User: The target is the DUF2917 domain-containing protein from Burkholderiales. Its site sets a mixed problem: greasy strand residues and a tryptophan lie beside an arginine and several acidic loop residues. A small binder has to cover the grease without leaving the charges unanswered. These are the sequences.
Target: MTSNQPFELPPGQALRLPTRPQALLQVLRGRVWLTCAGDLDDHFLSAGQQWPLGAAGVVIEADGPTPVQLRVAAQTGGRAEPVVPAAALSR
Starting binder, the first baseline: QSYEIITREQTERFIEAVKREAGEEFRGAKTKEEMLAVFDKVAEKHGVMPAVAAHPMKYYLRFILPQ

A model of the two together, with the target as the first chain:
Amino acid sequence: MTSNQPFELPPGQALRLPTRPQALLQVLRGRVWLTCAGDLDDHFLSAGQQWPLGAAGVVIEADGPTPVQLRVAAQTGGRAEPVVPAAALSR
Amino acid sequence: QSYEIITREQTERFIEAVKREAGEEFRGAKTKEEMLAVFDKVAEKHGVMPAVAAHPMKYYLRFILPQ
């Protein structure tokens, strides 16, 4: 786990990832549907996008019929910026 | 550090529990915020973490309600 090994999440199940300081969820292939605590918005991440796990744990699920490939990687310095789709921007 | 797998069956079973146990509040919720509050109340009763509660609510709205 701490070796940054990729893993697959098949469709039809969700995975709870606990809070992990200085870690990023990275999407390597496919698209993932992500939910945080109290989260009213849909968050979708595609290949090349990432989500910080340091503030809160998340629940993720493959979006669509295809397994997604993921990795939990250590965050390094100021390089880790979350990618927010323009349509998702709000107050 | 372990990841928890949540099956679709568990998600759907929790949604049915919300319908059964919160009935009137579930039927009366008019916003996502109100619906999440209903799901959170039932989740807390069952010892389910908040991120887990929000996921079945969003799953219900996306895949079950539109039917």

Model: One caution applies throughout: the structures and the binding effects are computed, not measured, so they are plausible predictions and no more. Edits always belong to the binder, and I label target residues as the target's.

User: Take Y3Q+I6L+T7L+V52W. In the baseline, loop Tyr3 packs against the target's Met1, Phe7, Leu15, Leu17, Pro18 and Val72. Strand residue Ile6 pairs backbone to backbone with the target's Ala14 and covers its Val59. Thr7 makes only slight contact, and Val52, on helix 3, lies on the target's Arg16.

Model: This mutant is strongly disfavored by the calculation. The model gives no trustworthy pose, so the new contacts can't be read. One likely factor is Gln3, which is too polar for Tyr3's greasy surroundings, but the four edits aren't separated.

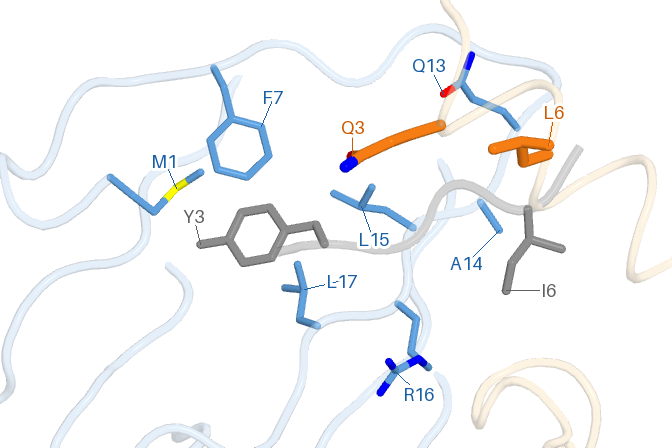
Y3Q and I6L, with the old side chains in gray, the new ones in orange and target residues including Phe7, Ala14 and Leu17 in blue, laid onto the earlier design's pose. Dashes in these pictures mark polar contacts in a single prediction; only those that persist from model to model count as bonds in the text.

User: And E33D+L36R+A54E? Glu33 and Leu36, on helix 2, both pack on the target's Leu40, and Leu36 also reaches its Gly38. Ala54, on helix 3, only grazes the loop around the target's Asp39.

Model: The mutant is less likely to bind, by the model, though the drop isn't among the largest. Asp33 all but loses Leu40, while Arg36 still packs there. Glu54 gains a hydrogen bond to the backbone of the target's Gly38. A possible cost is that Glu54 brings negative charge close to the target's Asp39.

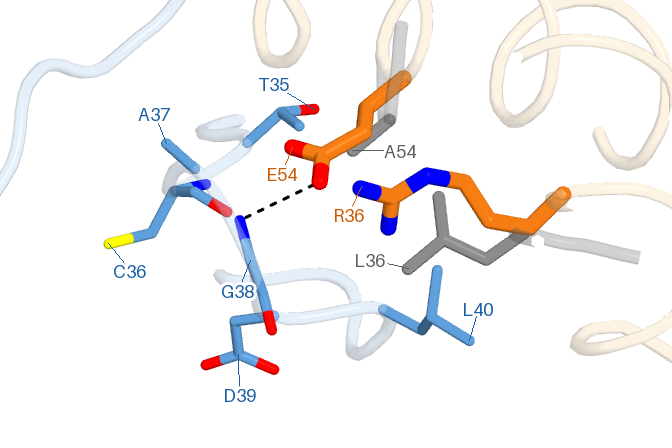
A54E and L36R near the target's Ala37, Gly38, Asp39 and Leu40.

User: What about E4D+Y59F+R62V? Glu4, on the strand, has a backbone hydrogen bond and a salt bridge with the target's Arg16. On helix 3, Tyr59 packs on the target's Trp33, and Arg62 packs on Trp33 and Phe44 while pairing with Asp63.

Model: The calculation disfavors it by a wide margin, and again no reliable pose emerges. Val62 has no charge to offer the target's Asp63, which may contribute. The shared result says nothing definite about Y59F alone.

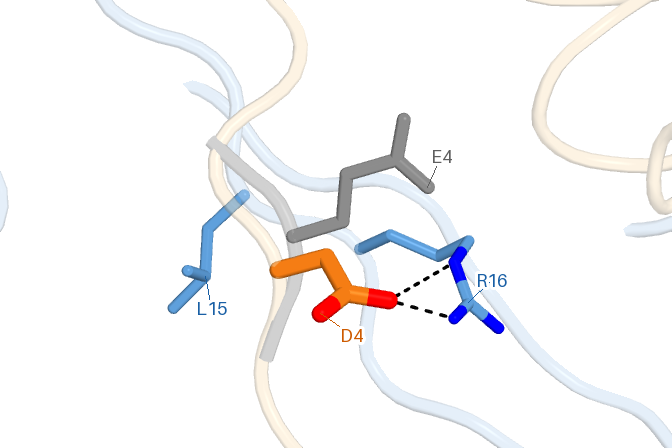
E4D beside the target's Leu15 and Arg16.

User: Now A51D+H55Y+K58H, all on helix 3. Ala51 packs on the target's Ala37. His55 touches Thr35 and Val59 and hydrogen-bonds to Glu61. Lys58 covers Trp33, Thr35 and Asp42, with hydrogen bonds to Thr35 and to the backbone of Leu34 and Asp41.

Model: By the model, this mutant is about as likely to bind as the baseline, which therefore stays. Asp51 forms a salt bridge with the target's Arg16, and Tyr55 keeps the Glu61 hydrogen bond while adding Ala14 and Trp33. His58 gives up Trp33 but hydrogen-bonds to Asp42 and the backbone of Asp39. Gains and losses may simply offset.

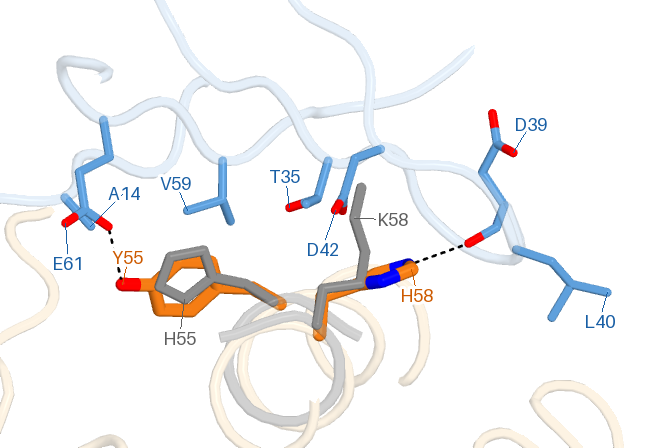
K58H and H55Y near the target's Ala14, Asp39, Asp42 and Glu61.

User: How does S2M+I6E+V52A fare? Ser2 hardly meets the target, and Ile6 and Val52 have the contacts already described.

Model: It is strongly disfavored by the calculation. Glu6 keeps the backbone hydrogen bond to the target's Ala14 but loses the packing on Ala14 and Val59, and Ala52 hardly reaches Arg16. A charged side chain probably suits that greasy patch poorly.

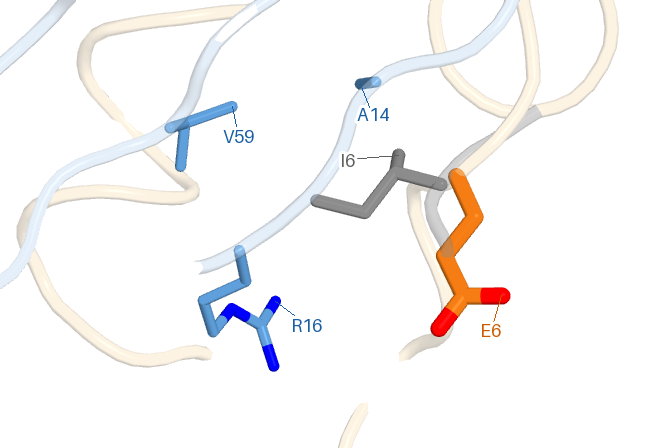
I6E near the target's Ala14, Arg16 and Val59.

User: Then I5L+E33R+K58D. Ile5, on the strand, packs on the target's Gln13; Glu33 and Lys58 are as before.

Model: This mutant is much less likely to bind, by the model, and its pose can't be trusted. Asp58 would put a negative charge among the target's Asp39, Asp41 and Asp42, where repulsion is the likely trouble. The other two edits may also matter.

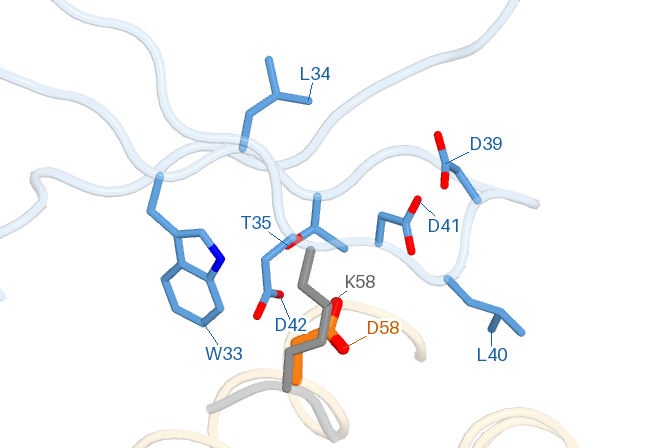
K58D near the target's Trp33, Asp39, Asp41 and Asp42.

User: Consider E4F+M49F+H55R. Met49 is a loop residue that brushes the target's Arg16; Glu4 and His55 still have their original contacts.

Model: The verdict is heavily negative: the calculation disfavors the mutant, without a dependable pose. Phe4 can't replace the charge that Glu4 offers the target's Arg16, a plausible part of the loss.

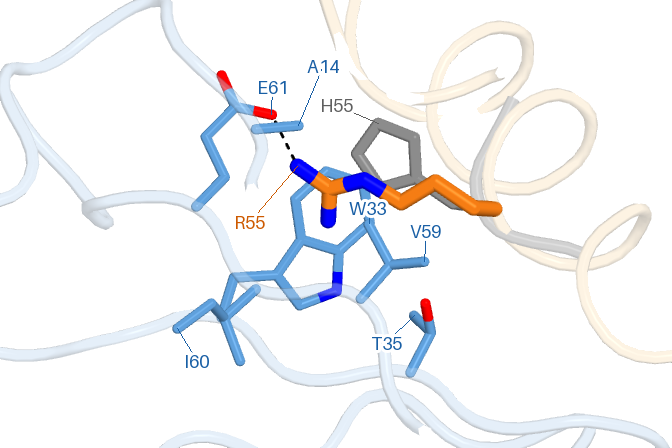
H55R near the target's Trp33, Thr35, Val59 and Glu61.

User: And R8K+A51D+Y59M? Arg8, at the start of helix 1, is joined to the target's Gly12 by a backbone hydrogen bond.

Model: By the model, it is far less likely to bind. Asp51 again pairs with the target's Arg16, and Met59 still packs on Trp33, but Lys8 nearly loses Gly12. That lost contact is the visible weakness, though it hardly explains so large a drop.

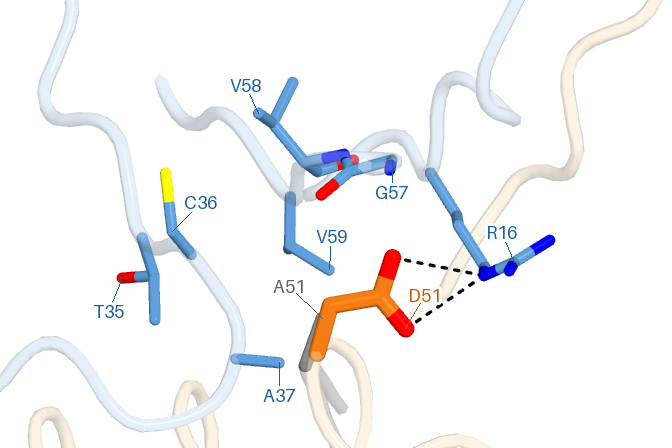
A51D near the target's Arg16, Ala37, Gly57 and Val58.

User: Try Q1H+A51D+H55Y+F63Y. Gln1, in the leading loop, has no lasting contact. Ala51 and His55 are as in the start, and Phe63, late in helix 3, packs on the target's Trp33.

Model: The calculation favors this mutant, so all four edits carry forward as the new baseline. His1 hydrogen-bonds to the target's Arg20, Asp51 pairs with Arg16, and Tyr55 packs on Ala14, Trp33, Thr35 and Val59 while holding Glu61. Tyr63 also hydrogen-bonds to Glu61. Opposite charges at Asp51 and Arg16 probably help, but A51D+H55Y came out neutral alongside K58H, so credit can't be assigned to one edit.

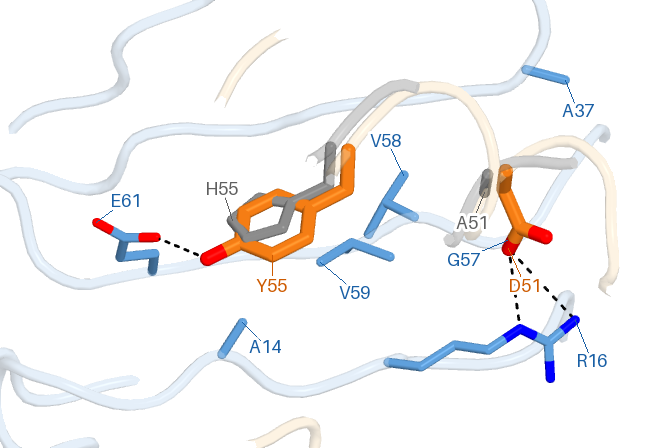
H55Y and A51D near the target's Ala14, Arg16, Val59 and Glu61.

User: On that baseline, what of R8Y+M49E+K58T? Arg8 now packs on the target's Gly12 and Met49 on its Arg16. Lys58 keeps its earlier contacts and adds a salt bridge with Asp39.

Model: It is strongly disfavored by the calculation. Tyr8 keeps Gly12 and even gains a hydrogen bond to the target's Glu61, but Glu49 hardly touches Arg16. Thr58 retains only Trp33 and Thr35. Losing Lys58's positive charge beside the acidic loop is a reasonable suspect.

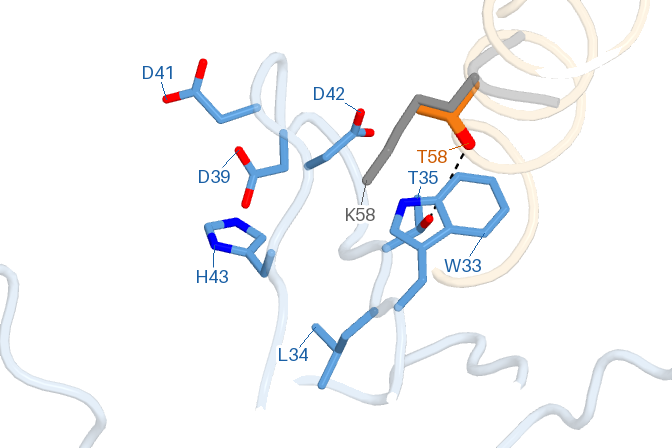
K58T near the target's Trp33, Thr35, Asp39 and Asp42.

User: How about I6Q+R8I+K32L+L36V? Lys32, on helix 2, packs on the target's Leu40, as does Leu36, which also meets Gly38.

Model: The model makes this mutant much less likely to bind. The whole pose shifts: Gln6, Ile8 and Val36 keep only faint contacts, Leu32 stays on Leu40, and Tyr3 loses the target's Phe7, Leu15 and Val72. Polar Gln6 is probably a poor match for Ala14 and Val59.

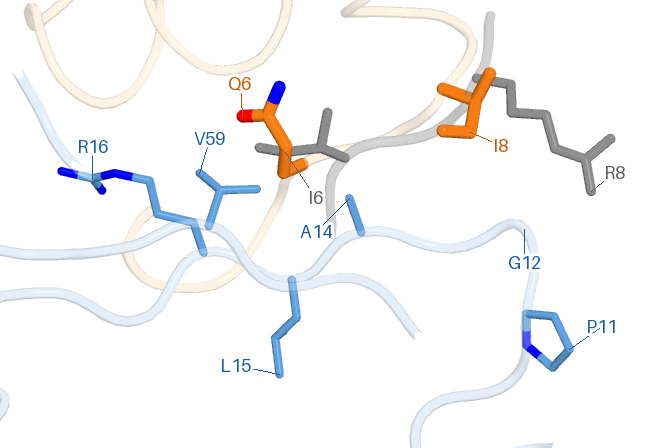
I6Q and R8I near the target's Gly12, Ala14 and Val59.

User: Next, E4L+L36F+R62H. Glu4 now keeps only its backbone hydrogen bond with the target's Arg16. Arg62 packs on Trp33 and pairs with Asp63.

Model: This one is disfavored by the calculation, plainly rather than drastically. Leu4 keeps the backbone bond and packs on Arg16, and Phe36 stays on Leu40 but leaves Gly38. His62 holds Trp33 without the Asp63 salt bridge, perhaps because histidine is less reliably charged than arginine.

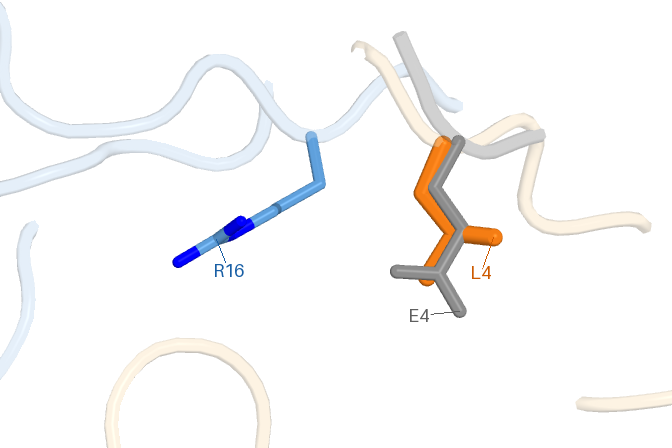
E4L beside the target's Arg16.

User: And Y3F+V52N+A54S+Y55L? Tyr3 packs on the target's Phe7, Leu15, Leu17 and Val72, Val52 on Arg16, and Ala54 just grazes the Asp39 loop. Tyr55 has the broad contacts it gained earlier.

Model: By the model, binding becomes far less likely. Phe3 loses only Val72, Asn52 moves from Arg16 to Ala37, and Ser54 gains hydrogen bonds to the backbone of Gly38 and Asp39. Leu55 keeps Thr35 and Val59 but drops Ala14, Trp33 and the Glu61 hydrogen bond. A purely greasy side chain can't make that bond, a likely part of the cost.

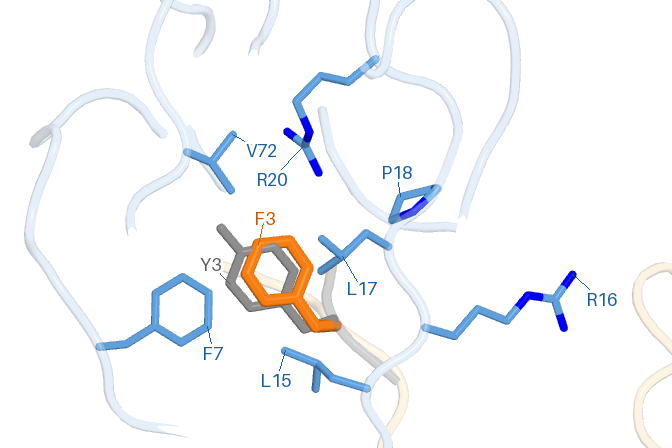
Y3F near the target's Phe7, Leu15, Leu17 and Val72.

User: What happens with R8K+L36R+R62V, given the baseline contacts already described at those positions?

Model: The calculation strongly disfavors it. Lys8 barely meets the target's Gly12. Arg36 keeps Leu40 and hydrogen-bonds to the backbone of Ala37. Val62 still packs on Trp33 but can't pair with Asp63, and that missing charge is a probable contributor.

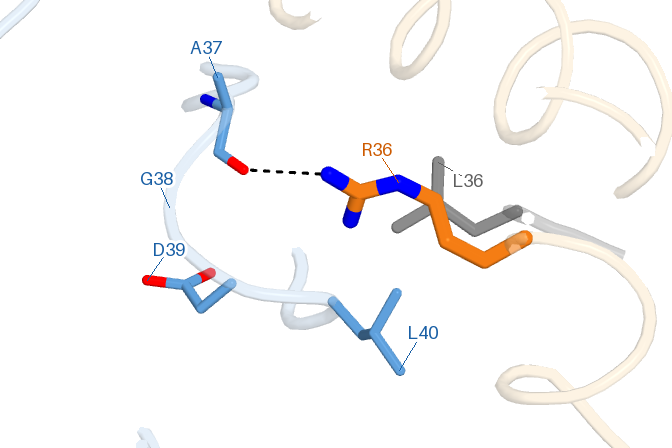
L36R near the target's Ala37, Gly38, Asp39 and Leu40.

User: Consider I6E+K58L+R62L, again at positions whose contacts we have covered.

Model: It is much less likely to bind, by the model, and no pose is reliable enough to read. Leu58 and Leu62 both remove positive charge facing the target's acidic residues, which may weaken the fit, though I6E is in the same mutant.

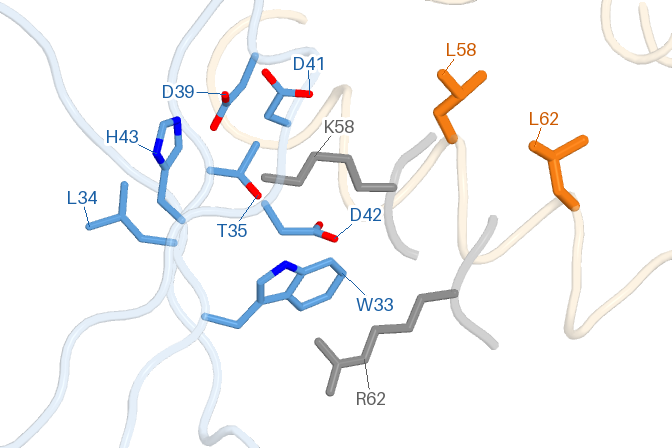
K58L and R62L near the target's Trp33, Asp39, Asp41 and Asp42, laid onto the earlier design's pose.

User: Now P56Y+K58H+Y59F, all on helix 3. Pro56 has no lasting target contact, Lys58 has its full set, and Tyr59 only brushes the target's Trp33.

Model: The calculation favors this mutant, and its three edits join the baseline. Tyr56 still has no lasting contact. His58 trades Trp33 and Thr35 for Leu40, with hydrogen bonds to Asp42 and the backbone of Asp39. Phe59 now packs on Trp33, where a less polar ring may suit the tryptophan better. Tyr63 returns to Trp33 but loses Glu61, so the contacts don't fully explain the gain.

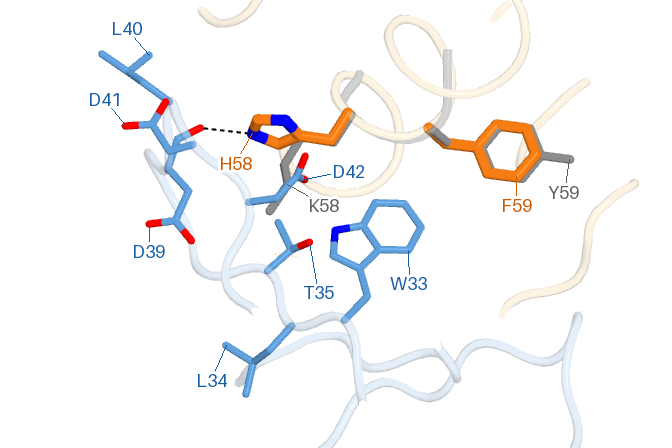
K58H and Y59F near the target's Trp33, Asp39, Leu40 and Asp42.

User: And R8F+V52S+M57P+F59E? Arg8 now hydrogen-bonds to the backbone of the target's Gly12 and pairs with Glu61. Val52 packs on Arg16, Met57 barely touches Asp39, and Phe59 covers Trp33.

Model: This mutant is strongly disfavored by the calculation, with no credible pose. Phe8 can't pair with the target's Glu61, one likely loss among several that can't be separated.

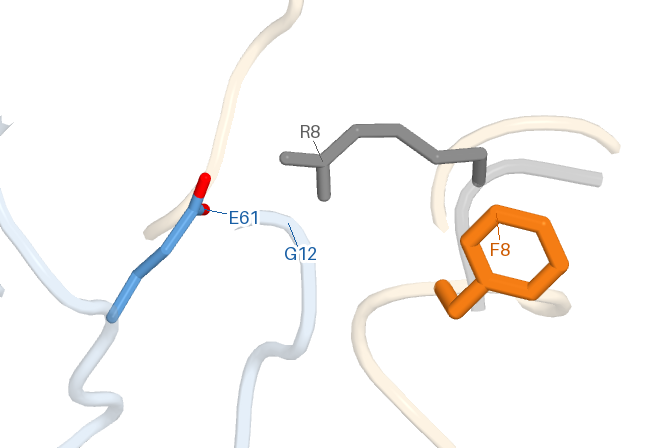
R8F near the target's Gly12 and Glu61, laid onto the earlier design's pose.

User: Which design stands as the overall best?

Model: It is the baseline carrying Q1H+A51D+H55Y+F63Y and P56Y+K58H+Y59F, which the calculation strongly favors over the start.
Final binder: HSYEIITREQTERFIEAVKREAGEEFRGAKTKEEMLAVFDKVAEKHGVMPDVAAYYMHFYLRYILPQ

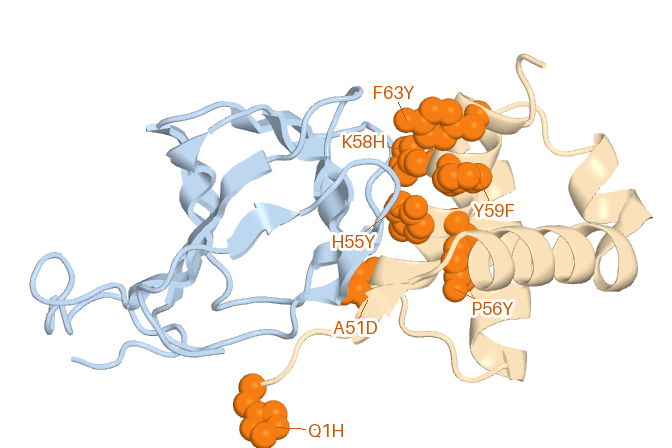
The whole final complex, with the target in pale blue, the binder in pale orange and the side chains that differ from the start as orange spheres.

User: So what does this target want from a binder?

Model: The predictions favor a greasy strand edge framed by well-placed charges. At position 6, keep Ile against the target's Ala14 and Val59: mutants with Leu, Glu or Gln there all fall. Tyr3 serves the neighboring greasy patch, and neither Gln nor Phe appears in a favored mutant.

Around the target's Arg16, the predictions favor Asp51, with Val52 packed alongside. On the Trp33 side, they favor aromatic rings at 55 and 59, with Tyr55 also able to hydrogen-bond to Glu61. Avoid Glu at 59, and Arg or Leu at 55.

Facing the acidic residues, keep Arg8 and Arg62, since no mutant that replaces either is favored. Position 58 needs a side chain that can hydrogen-bond there: Lys and His both serve, while mutants with Asp, Thr or Leu do badly. Leu36 is the safest choice against the target's Leu40. Most of these edits were tested in company, so each lesson is a lean, not a proof.